# Redesigning a helical minibinder against a STAS domain, one mutation at a time

The target is a STAS domain-containing protein, shown here as what may be a single domain of it. STAS domains are small folds found in bacterial regulators of sigma factors and in sulfate transporters.

Target sequence: MVQYLNQQLVVSGKIDFENAEQQYQAGLAIIKKQQSFPLVVDLTELEHGSTLALAVLVQWLRETPKNTGLHFKNVPEKMLKIIQACHLQDDLQMI

The binder is a 65-residue helical minibinder.

Starting binder sequence: MSELLEELYSYPRKMLLEIFDNRRYSKRWIEEFDELMDRMVEAIEEEDEEELRELMKEFEELEKQ

Predicted structure:
Amino acid sequence: MVQYLNQQLVVSGKIDFENAEQQYQAGLAIIKKQQSFPLVVDLTELEHGSTLALAVLVQWLRETPKNTGLHFKNVPEKMLKIIQACHLQDDLQMI
Amino acid sequence: MSELLEELYSYPRKMLLEIFDNRRYSKRWIEEFDELMDRMVEAIEEEDEEELRELMKEFEELEKQ
């Protein structure tokens, strides 16, 4: 589930093949309403930091000014390892 | 090891960035890609050069699908 709470994009549950497009579009709608960046993306409740979940986060990031408009908080350990393996740590601002 | 790792990074990074561009990838493809990523993370941590070379071939084959 993707929600706008406390001026943050909050991601909860899991992102899988069946819901990825739906979750992507929900987050994109929130991002497109932003008048200023960066927007904090809170991943505390994201379940199973999968490769598909990471692809969604990266695609959201690419929709922001200069691909720099998102700051990611509480990145799951599995996802952090995937980020490092793909050399994405410089592209994804993690706080 | 460094030359091998540099070549390997380009495949999964590129493929990950393209998932939403093409949207033609099946559930099976996504599941195989995730499995290869898990193996790559483990192989990097163990410095398993033979596994990394095998993974490069498997990423290439998956990308061609």

The site on the target is built mostly from helices. At its center lies an apolar patch that includes Leu54, Ala55 and Val58. To one side are Phe17, Glu18 and Glu21, with Thr51 and Leu52 nearby; to the other, Ala85, Cys86, His87 and Leu88. Lysines 78 and 81 and Arg62 add positive charge around the edges.

The binder meets this surface with its first two helices. Leu16 and Phe20 on helix 1 cover the apolar patch, while helix 2 runs past Thr51 and the lysines. Each variant below is compared with the working design, meaning the best sequence so far. All structures and rankings here come from computation; nothing has been measured at the bench.

## P12V

The first mutation replaces Pro12, on binder helix 1, with valine. The variant ranks lower in the predictions, so the working design stays as it is. Proline sits close to target Cys86 with little real contact, and valine does pack against it. Elsewhere, though, binder Arg13 loses its salt bridge with target Asp91 and its packing on Leu88, and Leu16 no longer touches Val58. The small local gain probably does not repay those losses.

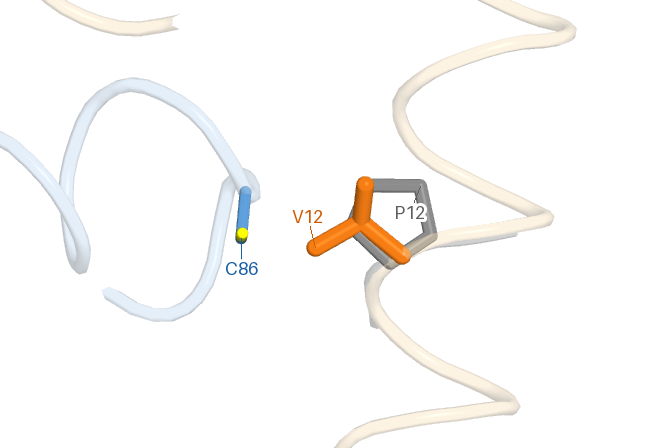
Close-up of P12V, with the old side chain in gray, the new one in orange and target residue Cys86 in blue. Each close-up shows one of several predicted models, with close polar atoms joined by dashes; some don't hold up in repeat predictions, and the text doesn't count them.

## R13Y

At position 13, one residue along helix 1, arginine becomes tyrosine. This variant is predicted to destabilize the complex, and Arg13 is kept. The arginine side chain hydrogen-bonds to the backbone of target Cys86 and His87, pairs with Asp91 and packs on Leu88. Tyrosine keeps only the packing on Leu88. A likely reason for the drop is that an uncharged ring cannot replace arginine's salt bridge.

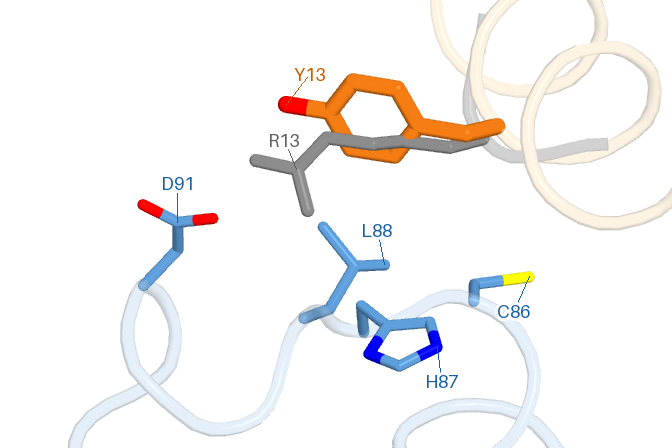
Close-up of R13Y, with target residues Cys86, His87, Leu88 and Asp91.

## D34E

Asp34, on binder helix 2, changes to glutamate. The mutation is expected to enhance affinity, and Glu34 enters the working design. Aspartate hydrogen-bonds to the side chain and backbone of target Thr51 and forms a salt bridge with Lys78. Glutamate gives up all of these, keeps its packing on Thr51 and hydrogen-bonds to the backbone of Leu52 instead. The charge is unchanged, so the extra length of the side chain may be what makes the new contact possible.

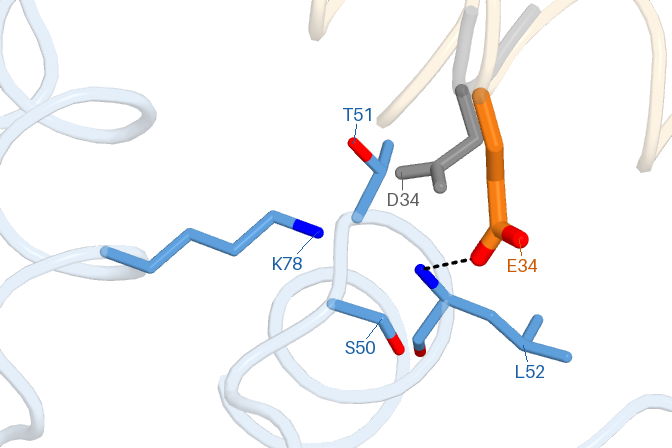
Close-up of D34E, with target residues Ser50, Thr51, Leu52 and Lys78.

## D38M

Asp38, one turn further along helix 2, is swapped for methionine. The variant ranks level with the working design, which is left unchanged. Aspartate's salt bridge with target Lys78 disappears, and methionine packs on Lys78 and Ile82 in its place. Nearby, binder Glu34 trades its bond to the Leu52 backbone for bonds to Thr51. Apolar contact seems to offset the lost charge pair.

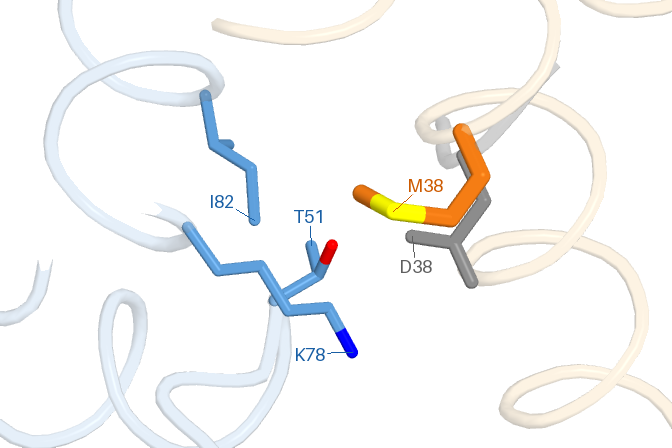
Close-up of D38M, with target residues Thr51, Lys78 and Ile82.

## E34R

Position 34 changes again, this time from glutamate to arginine. The variant is predicted to destabilize the complex, so Glu34 stays. Arginine still packs on target Thr51 but loses the hydrogen bond to the Leu52 backbone, and binder Arg23 no longer packs on target Glu21. Reversing the charge close to target Lys78 is a plausible cause.

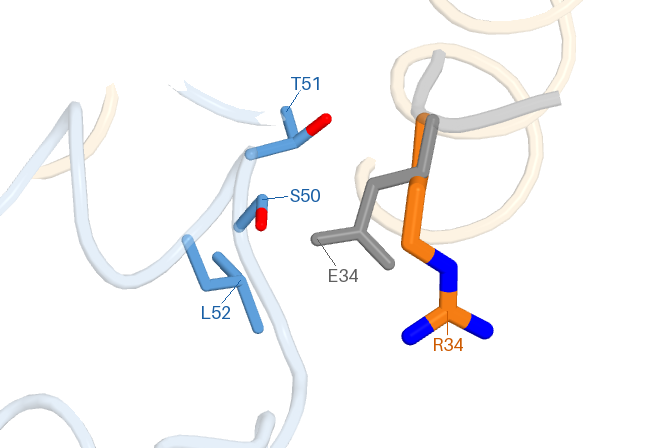
Close-up of E34R, with target residues Ser50, Thr51 and Leu52.

## D21Q

On helix 1, Asp21 becomes glutamine, which is polar but uncharged. No real change in affinity is expected, and Asp21 is retained. Aspartate forms a salt bridge with target Arg62; glutamine merely sits near it. This charge pair seems to contribute little on balance, perhaps because it lies at the edge of the interface.

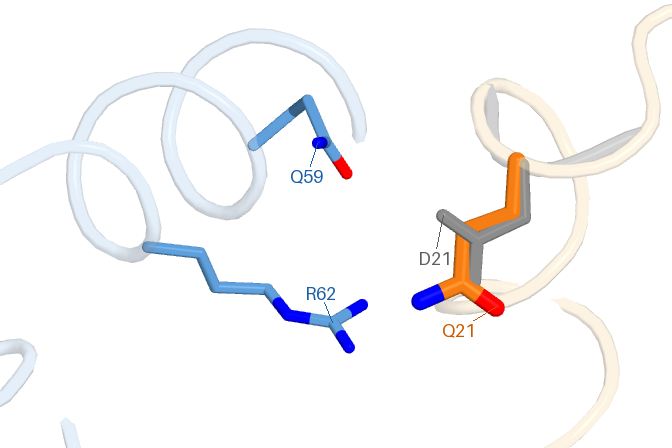
Close-up of D21Q, with target residues Gln59 and Arg62.

## E34H

Histidine now takes the place of Glu34. The variant ranks far lower, and the working design keeps its glutamate. Histidine packs on target Ser50 and hydrogen-bonds to Thr51, but the bond to the Leu52 backbone is gone. Farther away, binder Arg13 loses its bond to the Cys86 backbone and Glu45 stops packing on Lys81. Losing the negative charge may contribute, though the local contacts alone do not account for so large a fall.

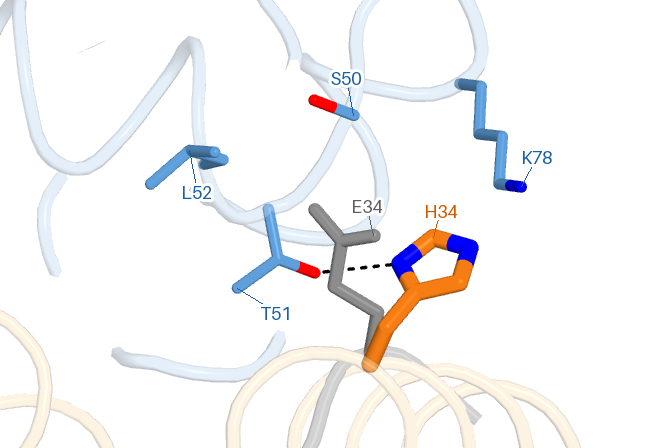
Close-up of E34H, with target residues Ser50, Thr51, Leu52 and Lys78.

## L16D

Leu16, in the middle of helix 1's contact face, becomes aspartate. The mutation is predicted to destabilize the complex severely, and leucine remains. Leu16 packs on Leu54, Ala55 and Val58, the apolar heart of the target site. With aspartate, the model can no longer place the binder reliably, so there are no new contacts to interpret. Burying a charge against greasy side chains is the probable problem.

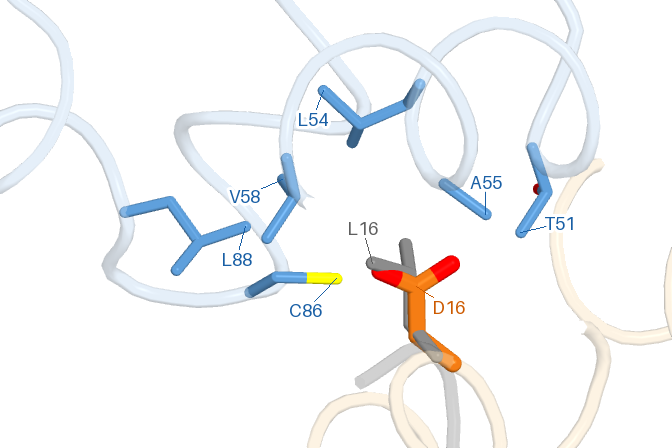
Close-up of L16D, with target residues Thr51, Leu54, Ala55, Val58, Cys86 and Leu88.

## F33N

Phe33, on helix 2, gives way to asparagine. Affinity is expected to fall sharply, and phenylalanine stays in the working design. Its ring packs on target Thr51, whereas asparagine hardly reaches that residue. Binder Met37 also leaves Thr51 and packs on Ile82, while Tyr9 gains a hydrogen bond to His87. Those gains evidently do not compensate, probably because a small polar side chain cannot replace the broad apolar surface of the ring.

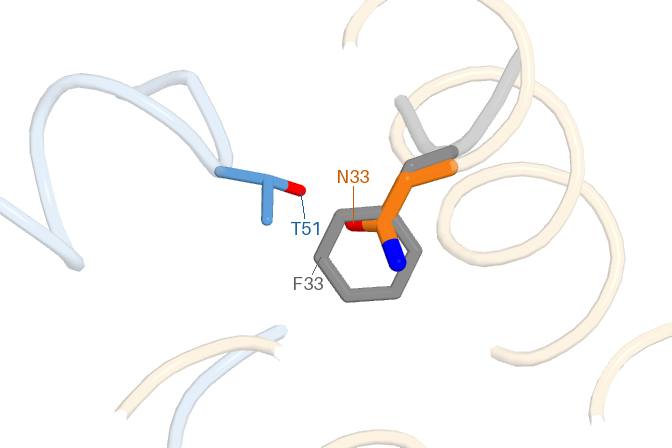
Close-up of F33N, with target residue Thr51.

## E45Q

Glu45, near the end of helix 2, becomes glutamine, similar in size but neutral. The variant ranks about the same, and the working design does not change. Glutamate both packs on target Lys81 and forms a salt bridge with it; glutamine keeps only the packing. That shared contact may be enough to hold the ranking steady.

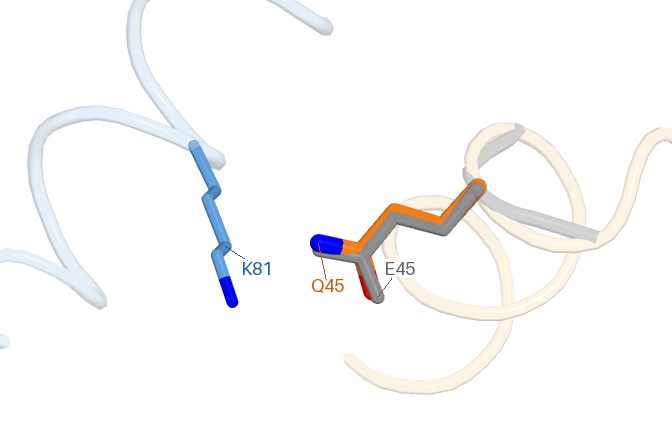
Close-up of E45Q, with target residue Lys81.

## E34K

Lysine is the next residue placed at position 34. It is expected to reduce affinity, and Glu34 is carried forward. Lysine packs on target Thr51 but makes no hydrogen bond to the Leu52 backbone, and binder Phe20 loses its contact with Tyr24. As with arginine here, a positive charge near target Lys78 is likely to be unfavorable.

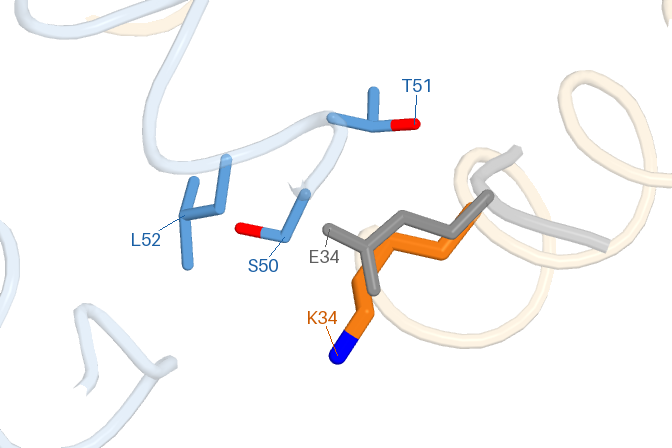
Close-up of E34K, with target residues Ser50, Thr51 and Leu52.

## S26G

Ser26, in the loop between the binder's first two helices, is reduced to glycine. The predictions show no meaningful difference, and serine stays. Both residues lie near target Phe17 without making firm contact, so removing the small hydroxyl group costs the interface little.

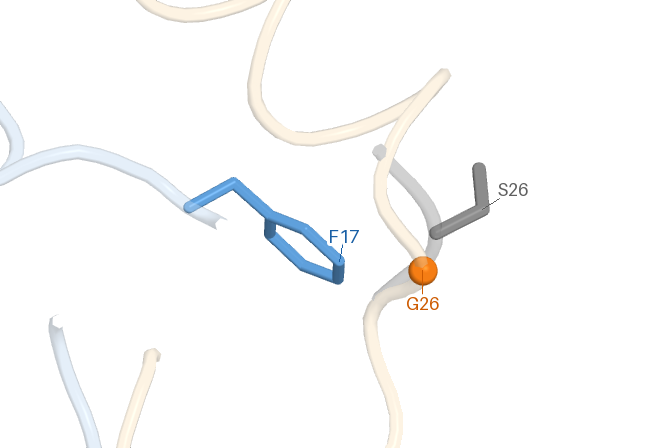
Close-up of S26G, with target residue Phe17.

## Y9R

Tyr9, toward the start of helix 1, changes to arginine. The variant is predicted to stabilize the complex, and Arg9 joins Glu34 in the working design. Tyrosine packs on target Ala85 and His87. Arginine keeps both contacts, adds Cys86 and hydrogen-bonds to the backbone of Ala85. Binder Pro12 now packs on Cys86 as well, although Arg13 loses its bond to the His87 backbone and its salt bridge with Asp91. Arginine's combination of length and polarity probably favors this spot.

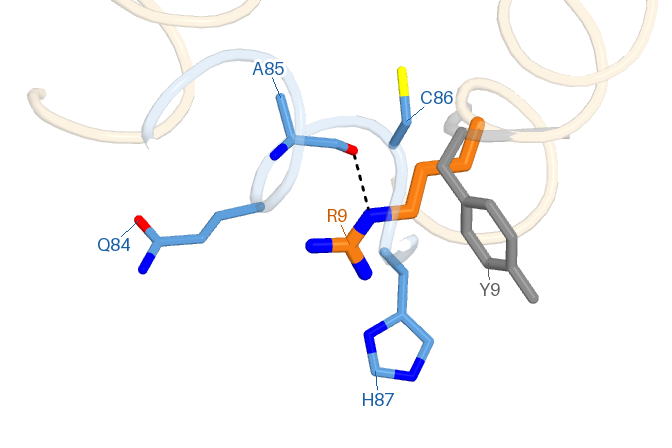
Close-up of Y9R, with target residues Gln84, Ala85, Cys86 and His87.

## R9K

The new Arg9 is exchanged for lysine, which keeps the positive charge. The variant ranks lower, so arginine stays. Lysine loses the hydrogen bond to the Ala85 backbone and most of the packing on target Ala85, Cys86 and His87. Binder Arg13 recovers its bond to His87 and its salt bridge with Asp91, yet the ranking still drops. Charge alone, it seems, is not what makes arginine useful here.

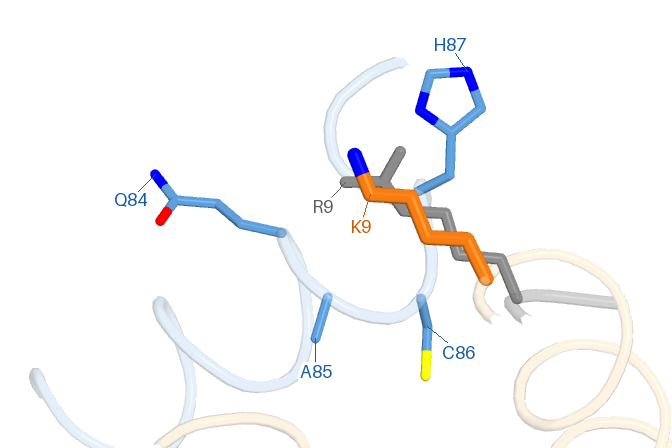
Close-up of R9K, with target residues Gln84, Ala85, Cys86 and His87.

## V41M

Val41, on helix 2, becomes the longer methionine. This mutation is predicted to destabilize the complex strongly, and valine is kept. Both side chains pack on target Lys81 and Ile82, so the local contacts do not explain the result. The visible losses are elsewhere: binder Arg9 leaves Cys86 and His87, and Arg23 leaves Glu21. Methionine's greater bulk may disturb the fit between the two proteins, but that is only a guess.

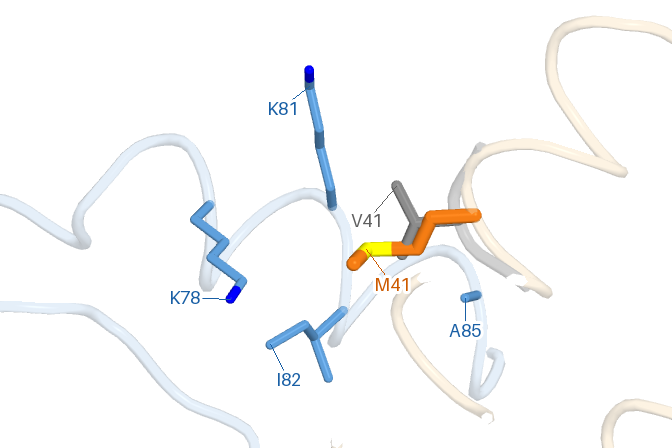
Close-up of V41M, with target residues Lys78, Lys81, Ile82 and Ala85.

## K27R

Lys27, at the start of helix 2, is replaced by arginine. The ranking hardly moves, and lysine remains. Either residue packs on target Phe17 and forms a salt bridge with Glu18. A positive charge appears to be sufficient at this position, whichever side chain carries it.

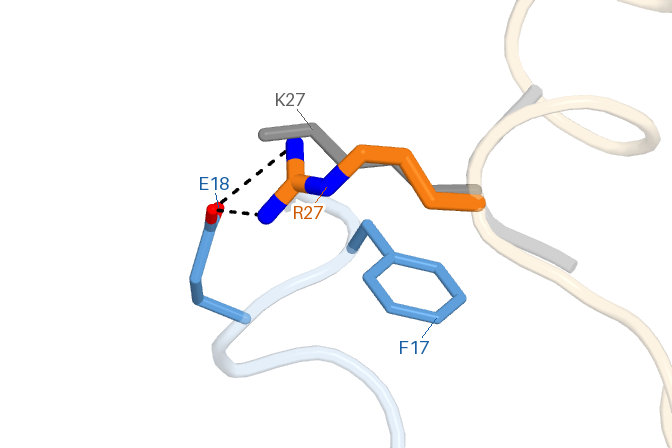
Close-up of K27R, with target residues Phe17 and Glu18.

## E54R

Glu54 lies on helix 3, away from the target, and here it becomes arginine. The variant is expected to reduce affinity, and the working design keeps glutamate. Neither residue has a steady contact with the target, and no other contact changes. The interface therefore offers no explanation for the drop.

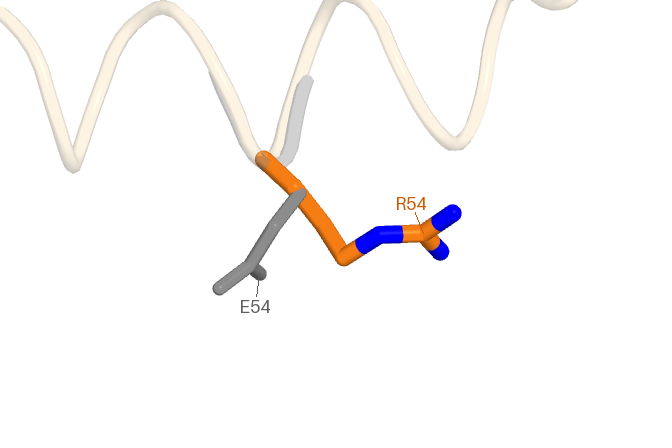
Close-up of E54R, where no target residue is close enough to be drawn.

## R13K

Arg13 is exchanged for lysine, again preserving the charge. The variant ranks far lower, and Arg13 stays in place. In the working design, arginine packs on target Cys86 and hydrogen-bonds to its backbone. Lysine instead packs on Leu88 and forms a salt bridge with Asp91. That salt bridge evidently does not make up for the contacts lost at Cys86.

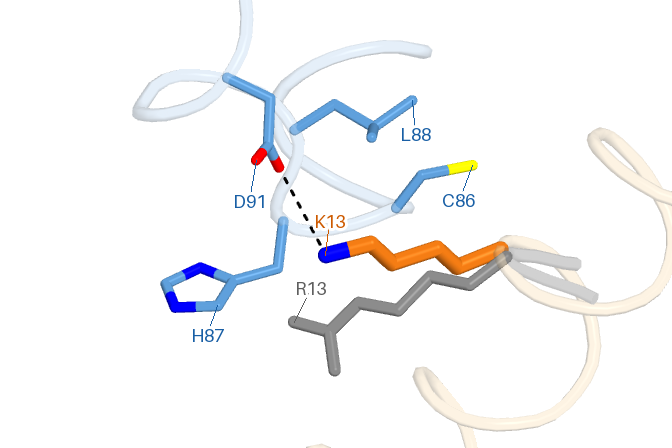
Close-up of R13K, with target residues Cys86, His87, Leu88 and Asp91.

## R13W

Tryptophan is placed at the same position. Affinity is predicted to fall steeply, and arginine is retained. Tryptophan packs on target Leu88 but loses both contacts with Cys86. Its neighbors shift too: binder Arg9 gives up its hydrogen bond and packing at Ala85, and Pro12 leaves Cys86. A large aromatic ring probably fits poorly where arginine can hydrogen-bond.

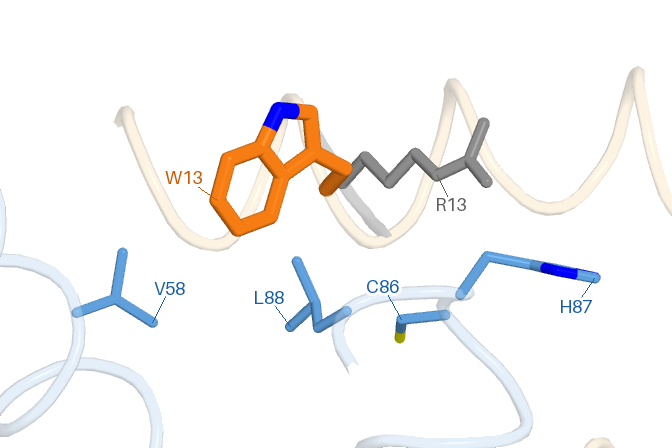
Close-up of R13W, with target residues Val58, Cys86, His87 and Leu88.

## The final design

The best design overall carries two mutations, D34E and Y9R. It is predicted to bind far better than the starting sequence, and its modelled interface is confident.

Final binder sequence: MSELLEELRSYPRKMLLEIFDNRRYSKRWIEEFEELMDRMVEAIEEEDEEELRELMKEFEELEKQ

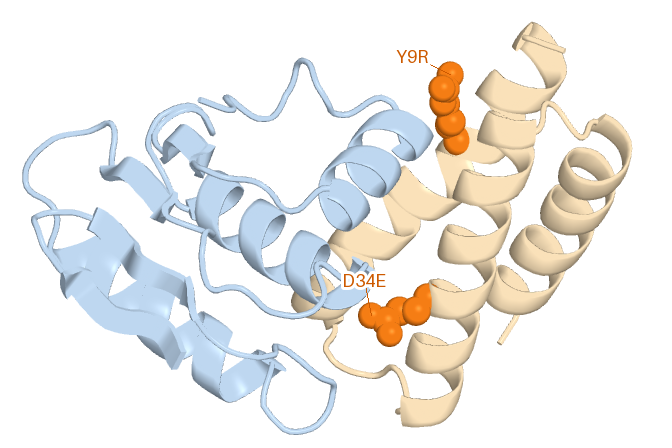
The whole final complex, with the target in pale blue, the binder in pale orange and the side chains that differ from the start as orange spheres.

## What this target wants from a binder

The predictions favor an apolar core with selective polar contacts around it. Binder position 16 needs an apolar side chain against Leu54 and Ala55, and position 33 favors an aromatic one against Thr51. A charge at the first or a small polar residue at the second is best avoided. Position 41 favors compact valine over methionine, for reasons the contacts leave unclear.

Near the target's Ala85 and Cys86, arginine is preferred at both positions 9 and 13. Lysine ranks lower at each, so positive charge is not enough. Every replacement tried at position 13 loses the hydrogen bond to the Cys86 backbone, which makes that bond a plausible anchor.

Position 34 favors glutamate: aspartate, arginine, lysine and histidine all rank lower. Its bond to the Leu52 backbone may help, but D38M loses that bond without a clear penalty, so it cannot be the whole story.

Other positions look more tolerant. Losing a salt bridge at 21, 38 or 45 changes little, and either lysine or arginine serves at 27. Yet E54R is a reminder that a residue far from the target can still matter in the predictions.